# Design review: a minibinder against Lampyrinae lysozyme

The target is lysozyme from Lampyrinae, or possibly one domain of it.

Target sequence: MLKHVLLFVLFNLFYTSTLSKKFDIPVSVRCINCICQAATACNSKDGCRGETCGPFGISREYWIQSGRPTVNRLKPDDPESFLKCANDFYCSYFAIQKYMEKNTRDCNGDSKIDCDDFVAIHKLGRENCTQQLPESYAERYDYCQSVISD

Starting binder sequence: QTLEERNFSQIDKIAKKLGLQQFIVDDVKKLPEEILAEIMEAYESGELNLEEVMQQLVLAIIEAQ

Structure prediction before any mutation:
């Protein structure tokens, strides 16, 4: 009697859980959207603008610091892995979260860690995030923040 | 309204609220119905918040690729 109840409970716990292991998500989805708007106006077309690629405009160095996530079961060392990940919204979303897990800083001195810091870190890197964002980048970001509600 | 139709309607609302409609809605339709149903049940029960739903959808879509 008790053994069958215990086995039934363990069986249900094992078979009913399909939720994936969680990862840290320091950057809100609202912030992710505004980073996308700032970087490329959320252009979903595949490609690169110079050394940065995809809707978030990430570089190979950014992708490396995020732990080189991949799509299509590619190996991190595959010559296409960076480009495929950067051009995939979901892979680059994951890359941003892993990057910010390791690179968070109060960039504007307001004693808060928020999207103003994340967008500066995303564009300028952790070490230079106290510098001014390029004007058009900042304008797209600020507009996005003004029209998107939580 | 079927459970599947309700789940897609809720995903559509979530994506619209988060500004992500162009990226997520069509890819969610490719997920196994069982995975989507579990994520949405966890959201409705309060086990997952919106950010955690997004996390689960992202991981599921990457795995399905």
């Amino acid at each position: 009697m008790l053994k069958h109840v215990l086995l039934f409970v363990l069986f249900n716990l094992f078979y009913t859980s399909t939720l994936s292991k969680k990862f840290d998500i320091p950057v809100s989805v609202r912030c992710i959207n505004c980073i996308c708007q700032a970087a490329t106006a959320c252009n979903s077309k595949d490609g690169c603008r110079g050394e940065t690629c995809g809707p978030f405009g990430i570089s190979r160095e950014y992708w490396i610091q995020s732990g080189r996530p991949t799509v299509n079961r590619l190996k991190p060392d595959d010559p296409e892995s960076f480009l495929k990940c950067a051009n995939d919204f979901y892979c680059s979303y994951f890359a941003i979260q892993k990057y910010m897990e390791k690179n968070t800083r109060d960039c504007n001195g307001d004693s808060k860690i928020d999207c103003d810091d994340f967008v500066a870190i995303h564009k300028l890197g952790r070490e230079n995030c106290t510098q001014q964002l390029p004007e058009s980048y900042a304008e797209r970001y600020d507009y996005c923040q003004s029209v998107i509600s939580d | 309204q079927t459970l599947e139709e309700r789940n897609f309607s809720q995903i559509d609302k979530i994506a619209k609220k988060l500004g992500l409609q162009q990226f997520i809605v069509d890819d969610v339709k490719k997920l196994p119905e069982e995975i989507l149903a579990e994520i949405m049940e966890a959201y409705e029960s309060g086990e997952l918040n919106l950010e955690e739903v997004m996390q689960q959808l992202v991981l599921a879509i990457i795995e399905a690729q």

Nothing here is measured in an experiment; structures and binding effects alike are computational predictions.

## 1. E to T at position 51

The starting design is the first reference. Its E51, in helix 4, lies against target S28 and V29 and hydrogen-bonds to the V29 backbone. Frankly, the threonine mutant looks like a large step backward in predicted binding. No reliable pose emerges, so its contacts are unknown, but threonine may be too short to reach that backbone.

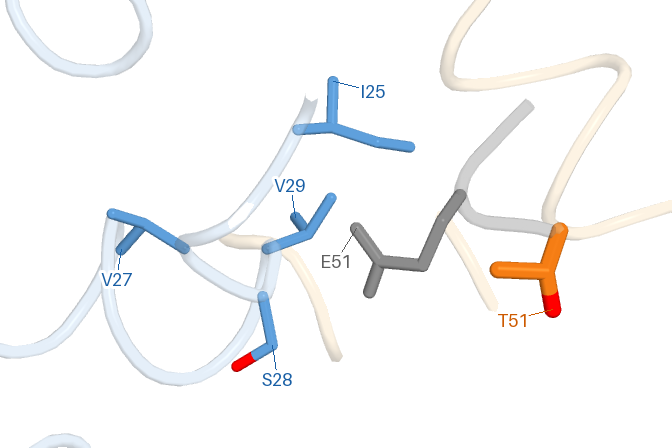
E to T at position 51, overlaid on the reference pose, with the old side chain gray, the new one orange, and target I25, V27, S28 and V29 blue. Dashes in these pictures mark polar contacts in a single prediction; the discussion ignores those that don't recur across predictions.

## 2. M to F at position 54

Binder M54, in helix 4, touches target V29, F89 and Y93. With this mutation, predicted binding goes up, and the candidate becomes the reference. F54 keeps V29 and Y93 but leaves F89, while binder E63 gains a backbone hydrogen bond to target R73. A rigid aromatic ring probably fills this hydrophobic site better than flexible methionine.

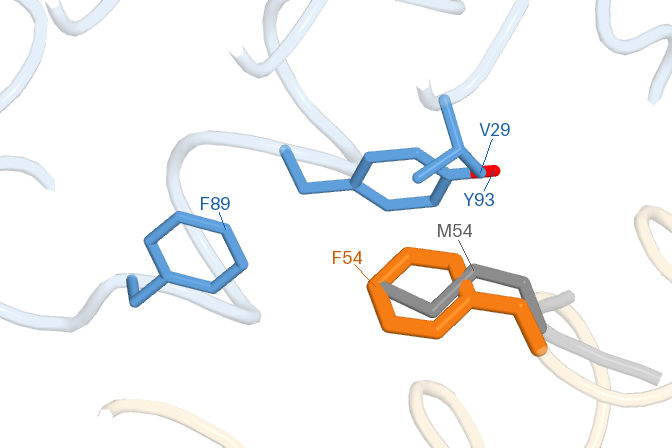
M to F at position 54, with target V29, F89 and Y93.

## 3. D to N at position 27

Binder D27, in helix 2, rests against target Y90 and hydrogen-bonds to it. Predicted binding after the mutation is much weaker. N27 still touches Y90 but loses the bond, likely because a neutral amide is a poorer acceptor than a carboxylate. Binder L59 also leaves target F94, and new packing elsewhere does not compensate.

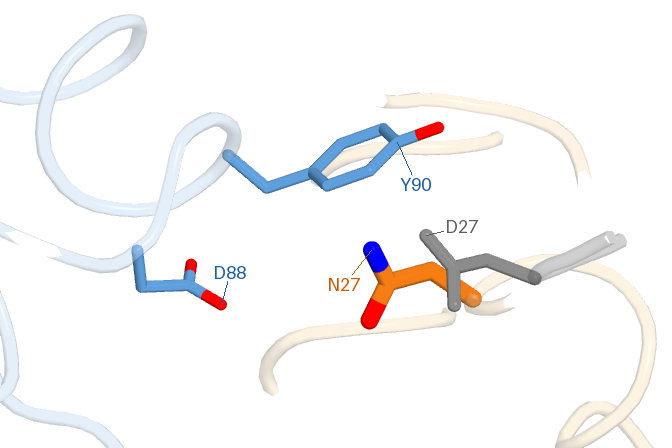
D to N at position 27, with target D88 and Y90.

## 4. L to S at position 59

Binder L59, in helix 4, sits against target F23 and F94. The candidate carrying serine falls far short of the reference in predicted binding. S59 only grazes target L19, and the backbone hydrogen bond between binder E63 and target R73 disappears. A small polar side chain presumably cannot cover two aromatic rings as leucine does.

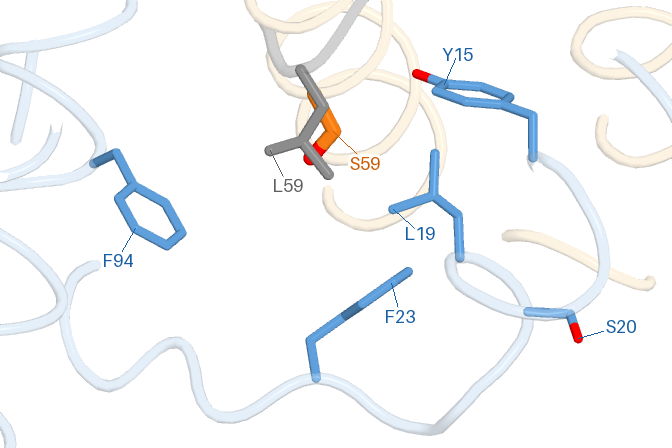
L to S at position 59, with target L19, F23 and F94.

## 5. D to V at position 27

This candidate puts valine in place of binder D27, the hydrogen-bond partner of target Y90. Modeling suggests that the binder loses a great deal of affinity. Its pose is too uncertain to read. Valine's side chain cannot hydrogen-bond, so this result and the asparagine one both point to a need for the carboxylate.

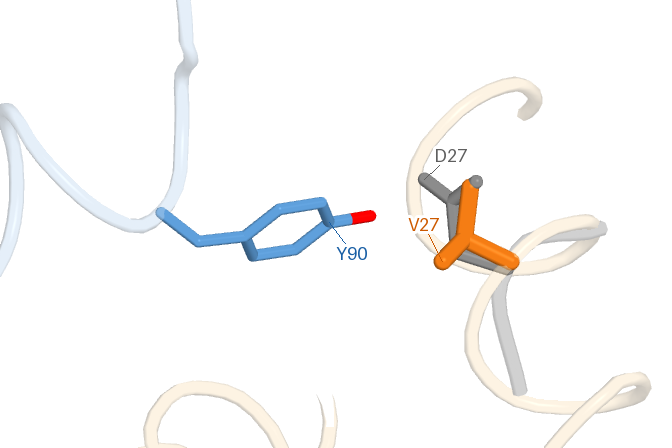
D to V at position 27, overlaid on the reference pose, with target Y90.

## 6. Q to Y at position 55

Binder Q55, in helix 4, touches target F23 and I25 and hydrogen-bonds to the backbone of that F23. With tyrosine, the binder is predicted to hold the target more firmly, and this becomes the reference.

The pose moves, and Y55 meets target I25, Y93, F94 and Q97. The backbone bond goes, as do binder E38's hydrogen bond to target T18 and binder L59's contact with target F23. The ring's broad packing against a largely hydrophobic patch appears to outweigh those losses.

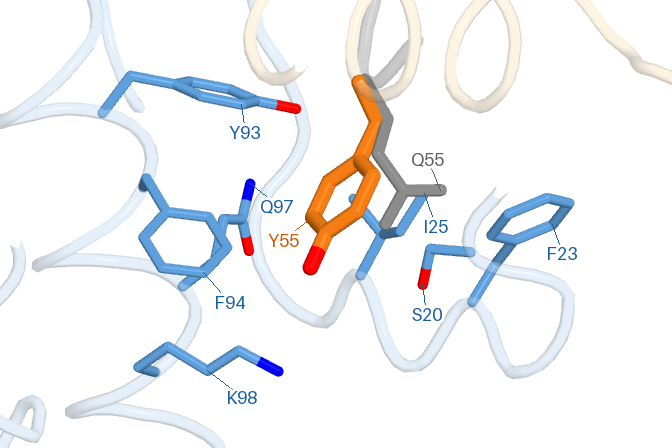
Q to Y at position 55, with target F23, I25, Y93, F94 and Q97.

## 7. I to T at position 35

Binder I35, in helix 3, has no consistent contact with the target. Honestly, the threonine mutant looks like a wash in the predictions, and the reference stands. T35 finds no lasting partner either, which probably explains why polarity matters little in this pose.

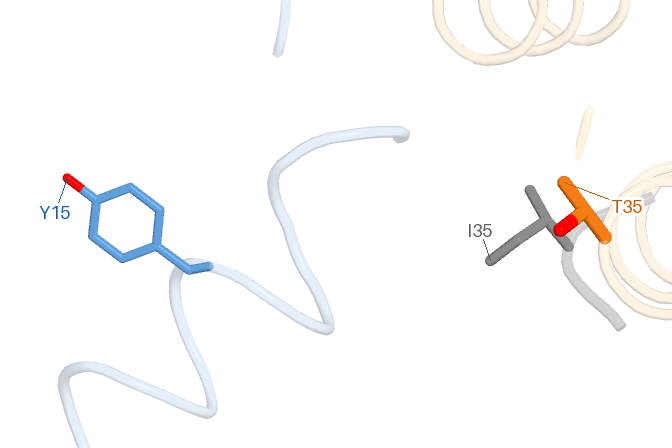
I to T at position 35, with target Y15.

## 8. L to P at position 59

Binder L59 now leans on target F94 alone. With proline there, computed binding goes down sharply. The binder shifts, P59 makes no stable contact, and binder G19 loses its backbone hydrogen bond to target N33. Like serine, proline gives up the packing on F94, a plausible shared cause, and it may also distort helix 4.

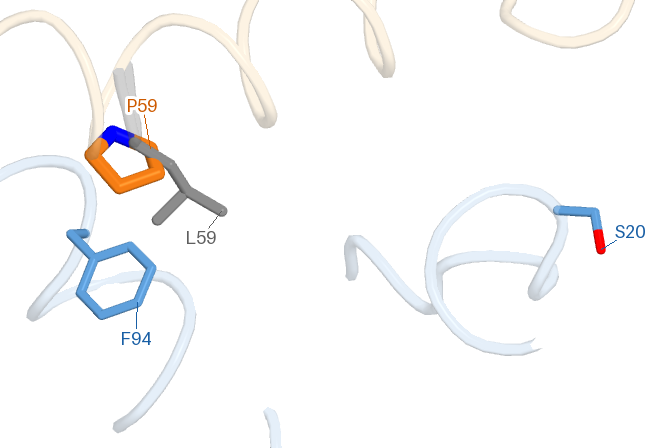
L to P at position 59, with target S20 and F94.

## 9. E to D at position 52

Binder E52, in helix 4, lies along target F23 and I25. Predicted binding after the change to aspartate is weaker. D52 merely brushes I25. Since the charge is unchanged, the likely cost is the reach and packing surface of the missing methylene group.

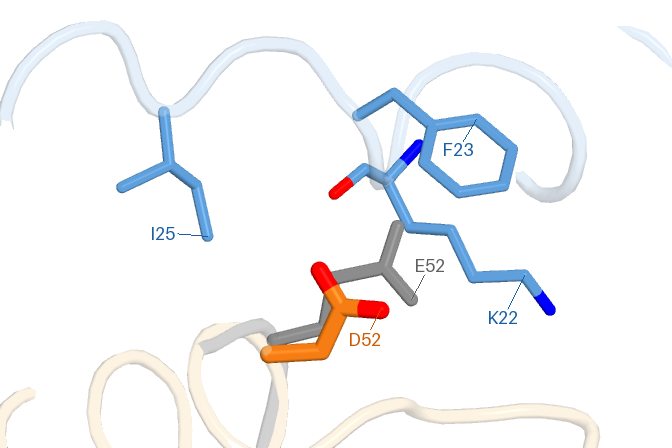
E to D at position 52, with target K22, F23 and I25.

## 10. F to L at position 54

Binder F54 contacts target V29 and Y93. The binder carrying leucine is predicted to underperform the reference by a wide margin. L54 touches the same residues in a shifted pose, so the contacts alone do not explain the drop. With methionine also trailing phenylalanine, the ring's size and flat shape may be what matters.

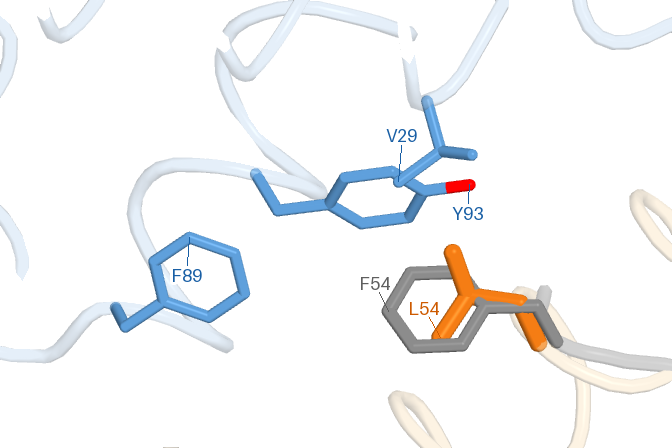
F to L at position 54, with target V29, F89 and Y93.

## 11. L to Q at position 18

Binder L18, in helix 1, touches target V29 and makes a backbone hydrogen bond to target N33. Modeling suggests that glutamine costs the binder affinity. Q18 stays on V29 but lacks the bond, while binder F23 picks up target F89. A polar amide is probably a poorer neighbor for valine than leucine is.

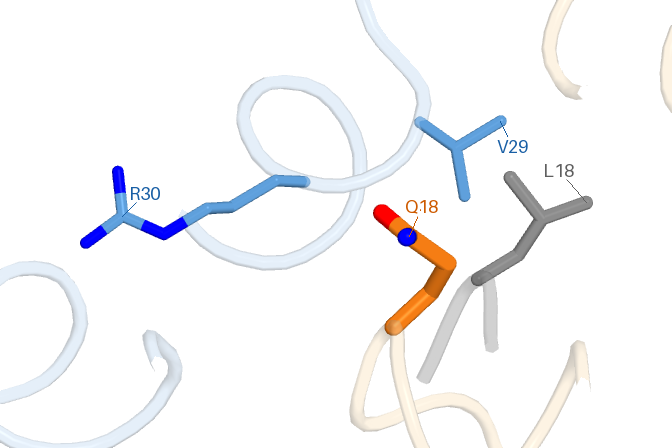
L to Q at position 18, with target V29 and R30.

## 12. E to D at position 51

Aspartate replaces binder E51, which contacts target S28 and V29 and bonds to the V29 backbone. With this mutation, the binder is expected to hold the target far less firmly. As with threonine, no dependable pose results. Keeping the charge is not enough, which suggests that glutamate's length is needed.

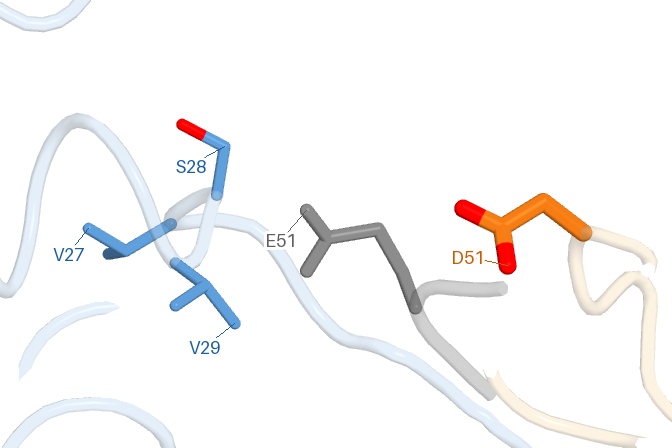
E to D at position 51, overlaid on the reference pose, with target V27, S28 and V29.

## 13. I to L at position 24

Binder I24, in helix 2, rests on target Y90. The leucine mutant looks about even with the reference in predicted binding and is not kept. The pose moves, yet L24 still meets Y90, so either hydrophobic isomer seems able to cover this part of the ring.

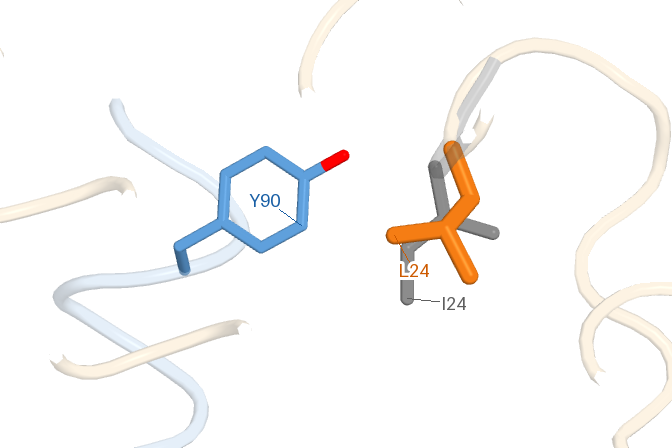
I to L at position 24, with target Y90.

## 14. E to M at position 38

Binder E38, in helix 3, has no steady partner in the reference. With methionine, predicted binding goes up, and the candidate becomes the reference.

In a shifted pose, M38 settles against target L6, V9 and L10, a hydrophobic helix face that likely suits it better than a charged glutamate. Binder F23 and I24 gain target F89, and binder E34 reaches target M1. In exchange, binder L18 loses its bond to target N33, and binder L20 and E51 lose their packing against target V29.

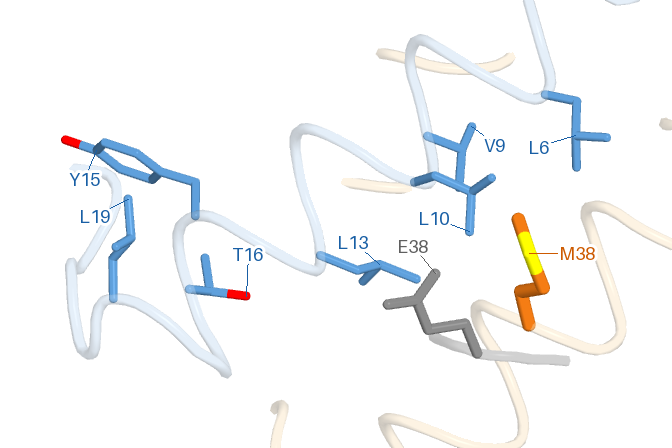
E to M at position 38, with target L6, V9, L10 and L13.

## 15. Q to Y at position 65

Q65, the binder's C-terminal residue, touches target V71 and hydrogen-bonds to target D88. Modeled binding after the mutation is much weaker. Y65 trades both contacts for a backbone-to-backbone hydrogen bond with target N72. Packing elsewhere is reshuffled, with binder I24 leaving target F89. Glutamine's amide may serve D88 in a way the bulky ring cannot.

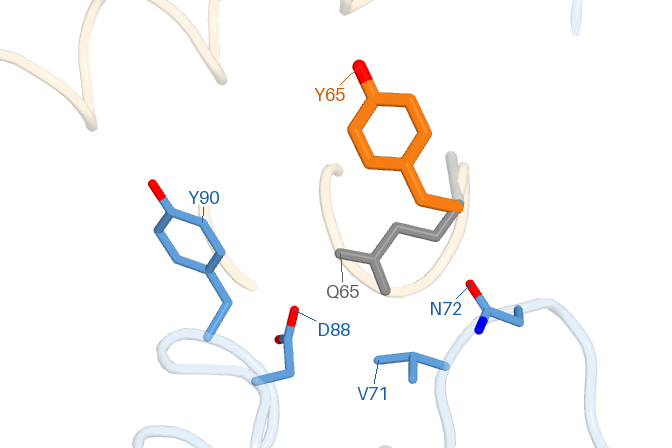
Q to Y at position 65, with target V71, N72, D88 and Y90.

## 16. L to F at position 20

Binder L20, in the loop after helix 1, now only skims target V29. The candidate carrying phenylalanine underperforms the reference in predicted binding. Binder F20 and E51 both pack against V29, but binder E52 loses its salt bridge to target K22. The added packing may be worth less than that charge pair.

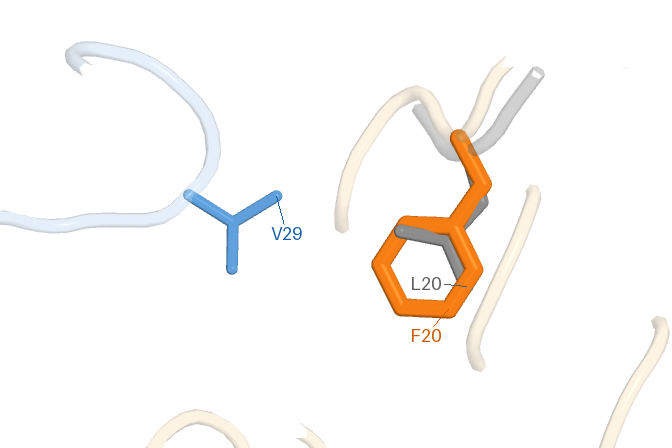
L to F at position 20, with target V29.

## 17. F to Y at position 23

Binder F23, in helix 2, lies against target F89. Modeling suggests that the binder retains about the same affinity with tyrosine, so the reference stays. Y23 makes only glancing contact with target F89 and Y90, while binder P32 gains target L2 and binder E34 leaves target M1. Close packing here seems to matter little, or the changes offset each other.

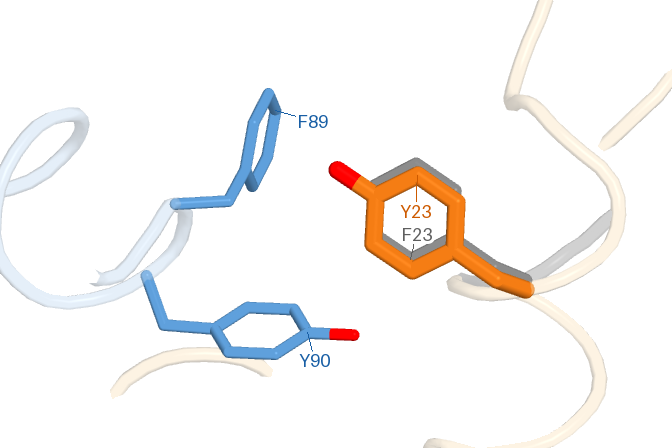
F to Y at position 23, with target F89 and Y90.

## The resulting design

The best design is candidate 14, which combines M to F at position 54, Q to Y at position 55 and E to M at position 38. It is predicted to bind far better than the start, and its interface is modeled with confidence.

Final binder sequence: QTLEERNFSQIDKIAKKLGLQQFIVDDVKKLPEEILAMIMEAYESGELNLEEVFYQLVLAIIEAQ

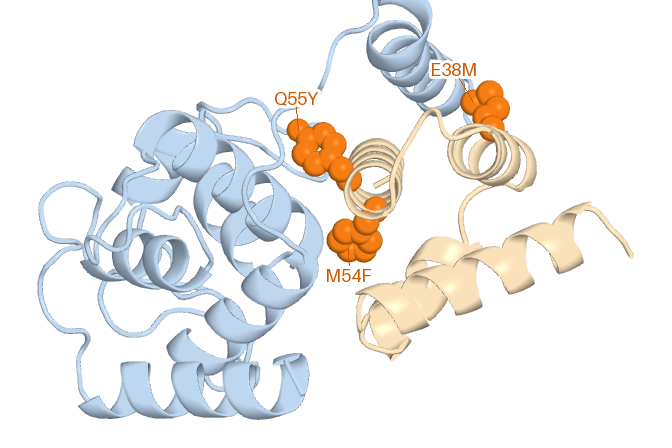
The whole final complex, with the target pale blue, the binder pale orange, and side chains that differ from the start as orange spheres.

## What the target wants from a binder

The predictions favor large hydrophobic side chains along binder helix 4. Position 54 does best with phenylalanine against target V29 and Y93, and position 55 with tyrosine among target F23, I25, Y93, F94 and Q97. Position 59 favors leucine, which ends up against target F8 and F94; serine and proline both cost heavily. Binder V58, I61 and I62 cover target Y90 but are untested.

The predictions also favor hydrophobic residues on the flanks: binder L18 on target V29, and binder M38 on target L6, V9 and L10. Binder positions 23 and 24 tolerate the conservative swaps tried. Binder I35 touches target V5, L6 and V9 in the final pose, so its earlier tolerance of threonine may no longer hold.

Among polar contacts, the predictions favor keeping binder D27 on target Y90, binder E51 on the target V29 backbone, binder E52 on target K22 and I25, and binder Q65 on target D88. They argue against shortening either glutamate, removing the carboxylate at position 27, or adding an aromatic ring at position 20 or 65.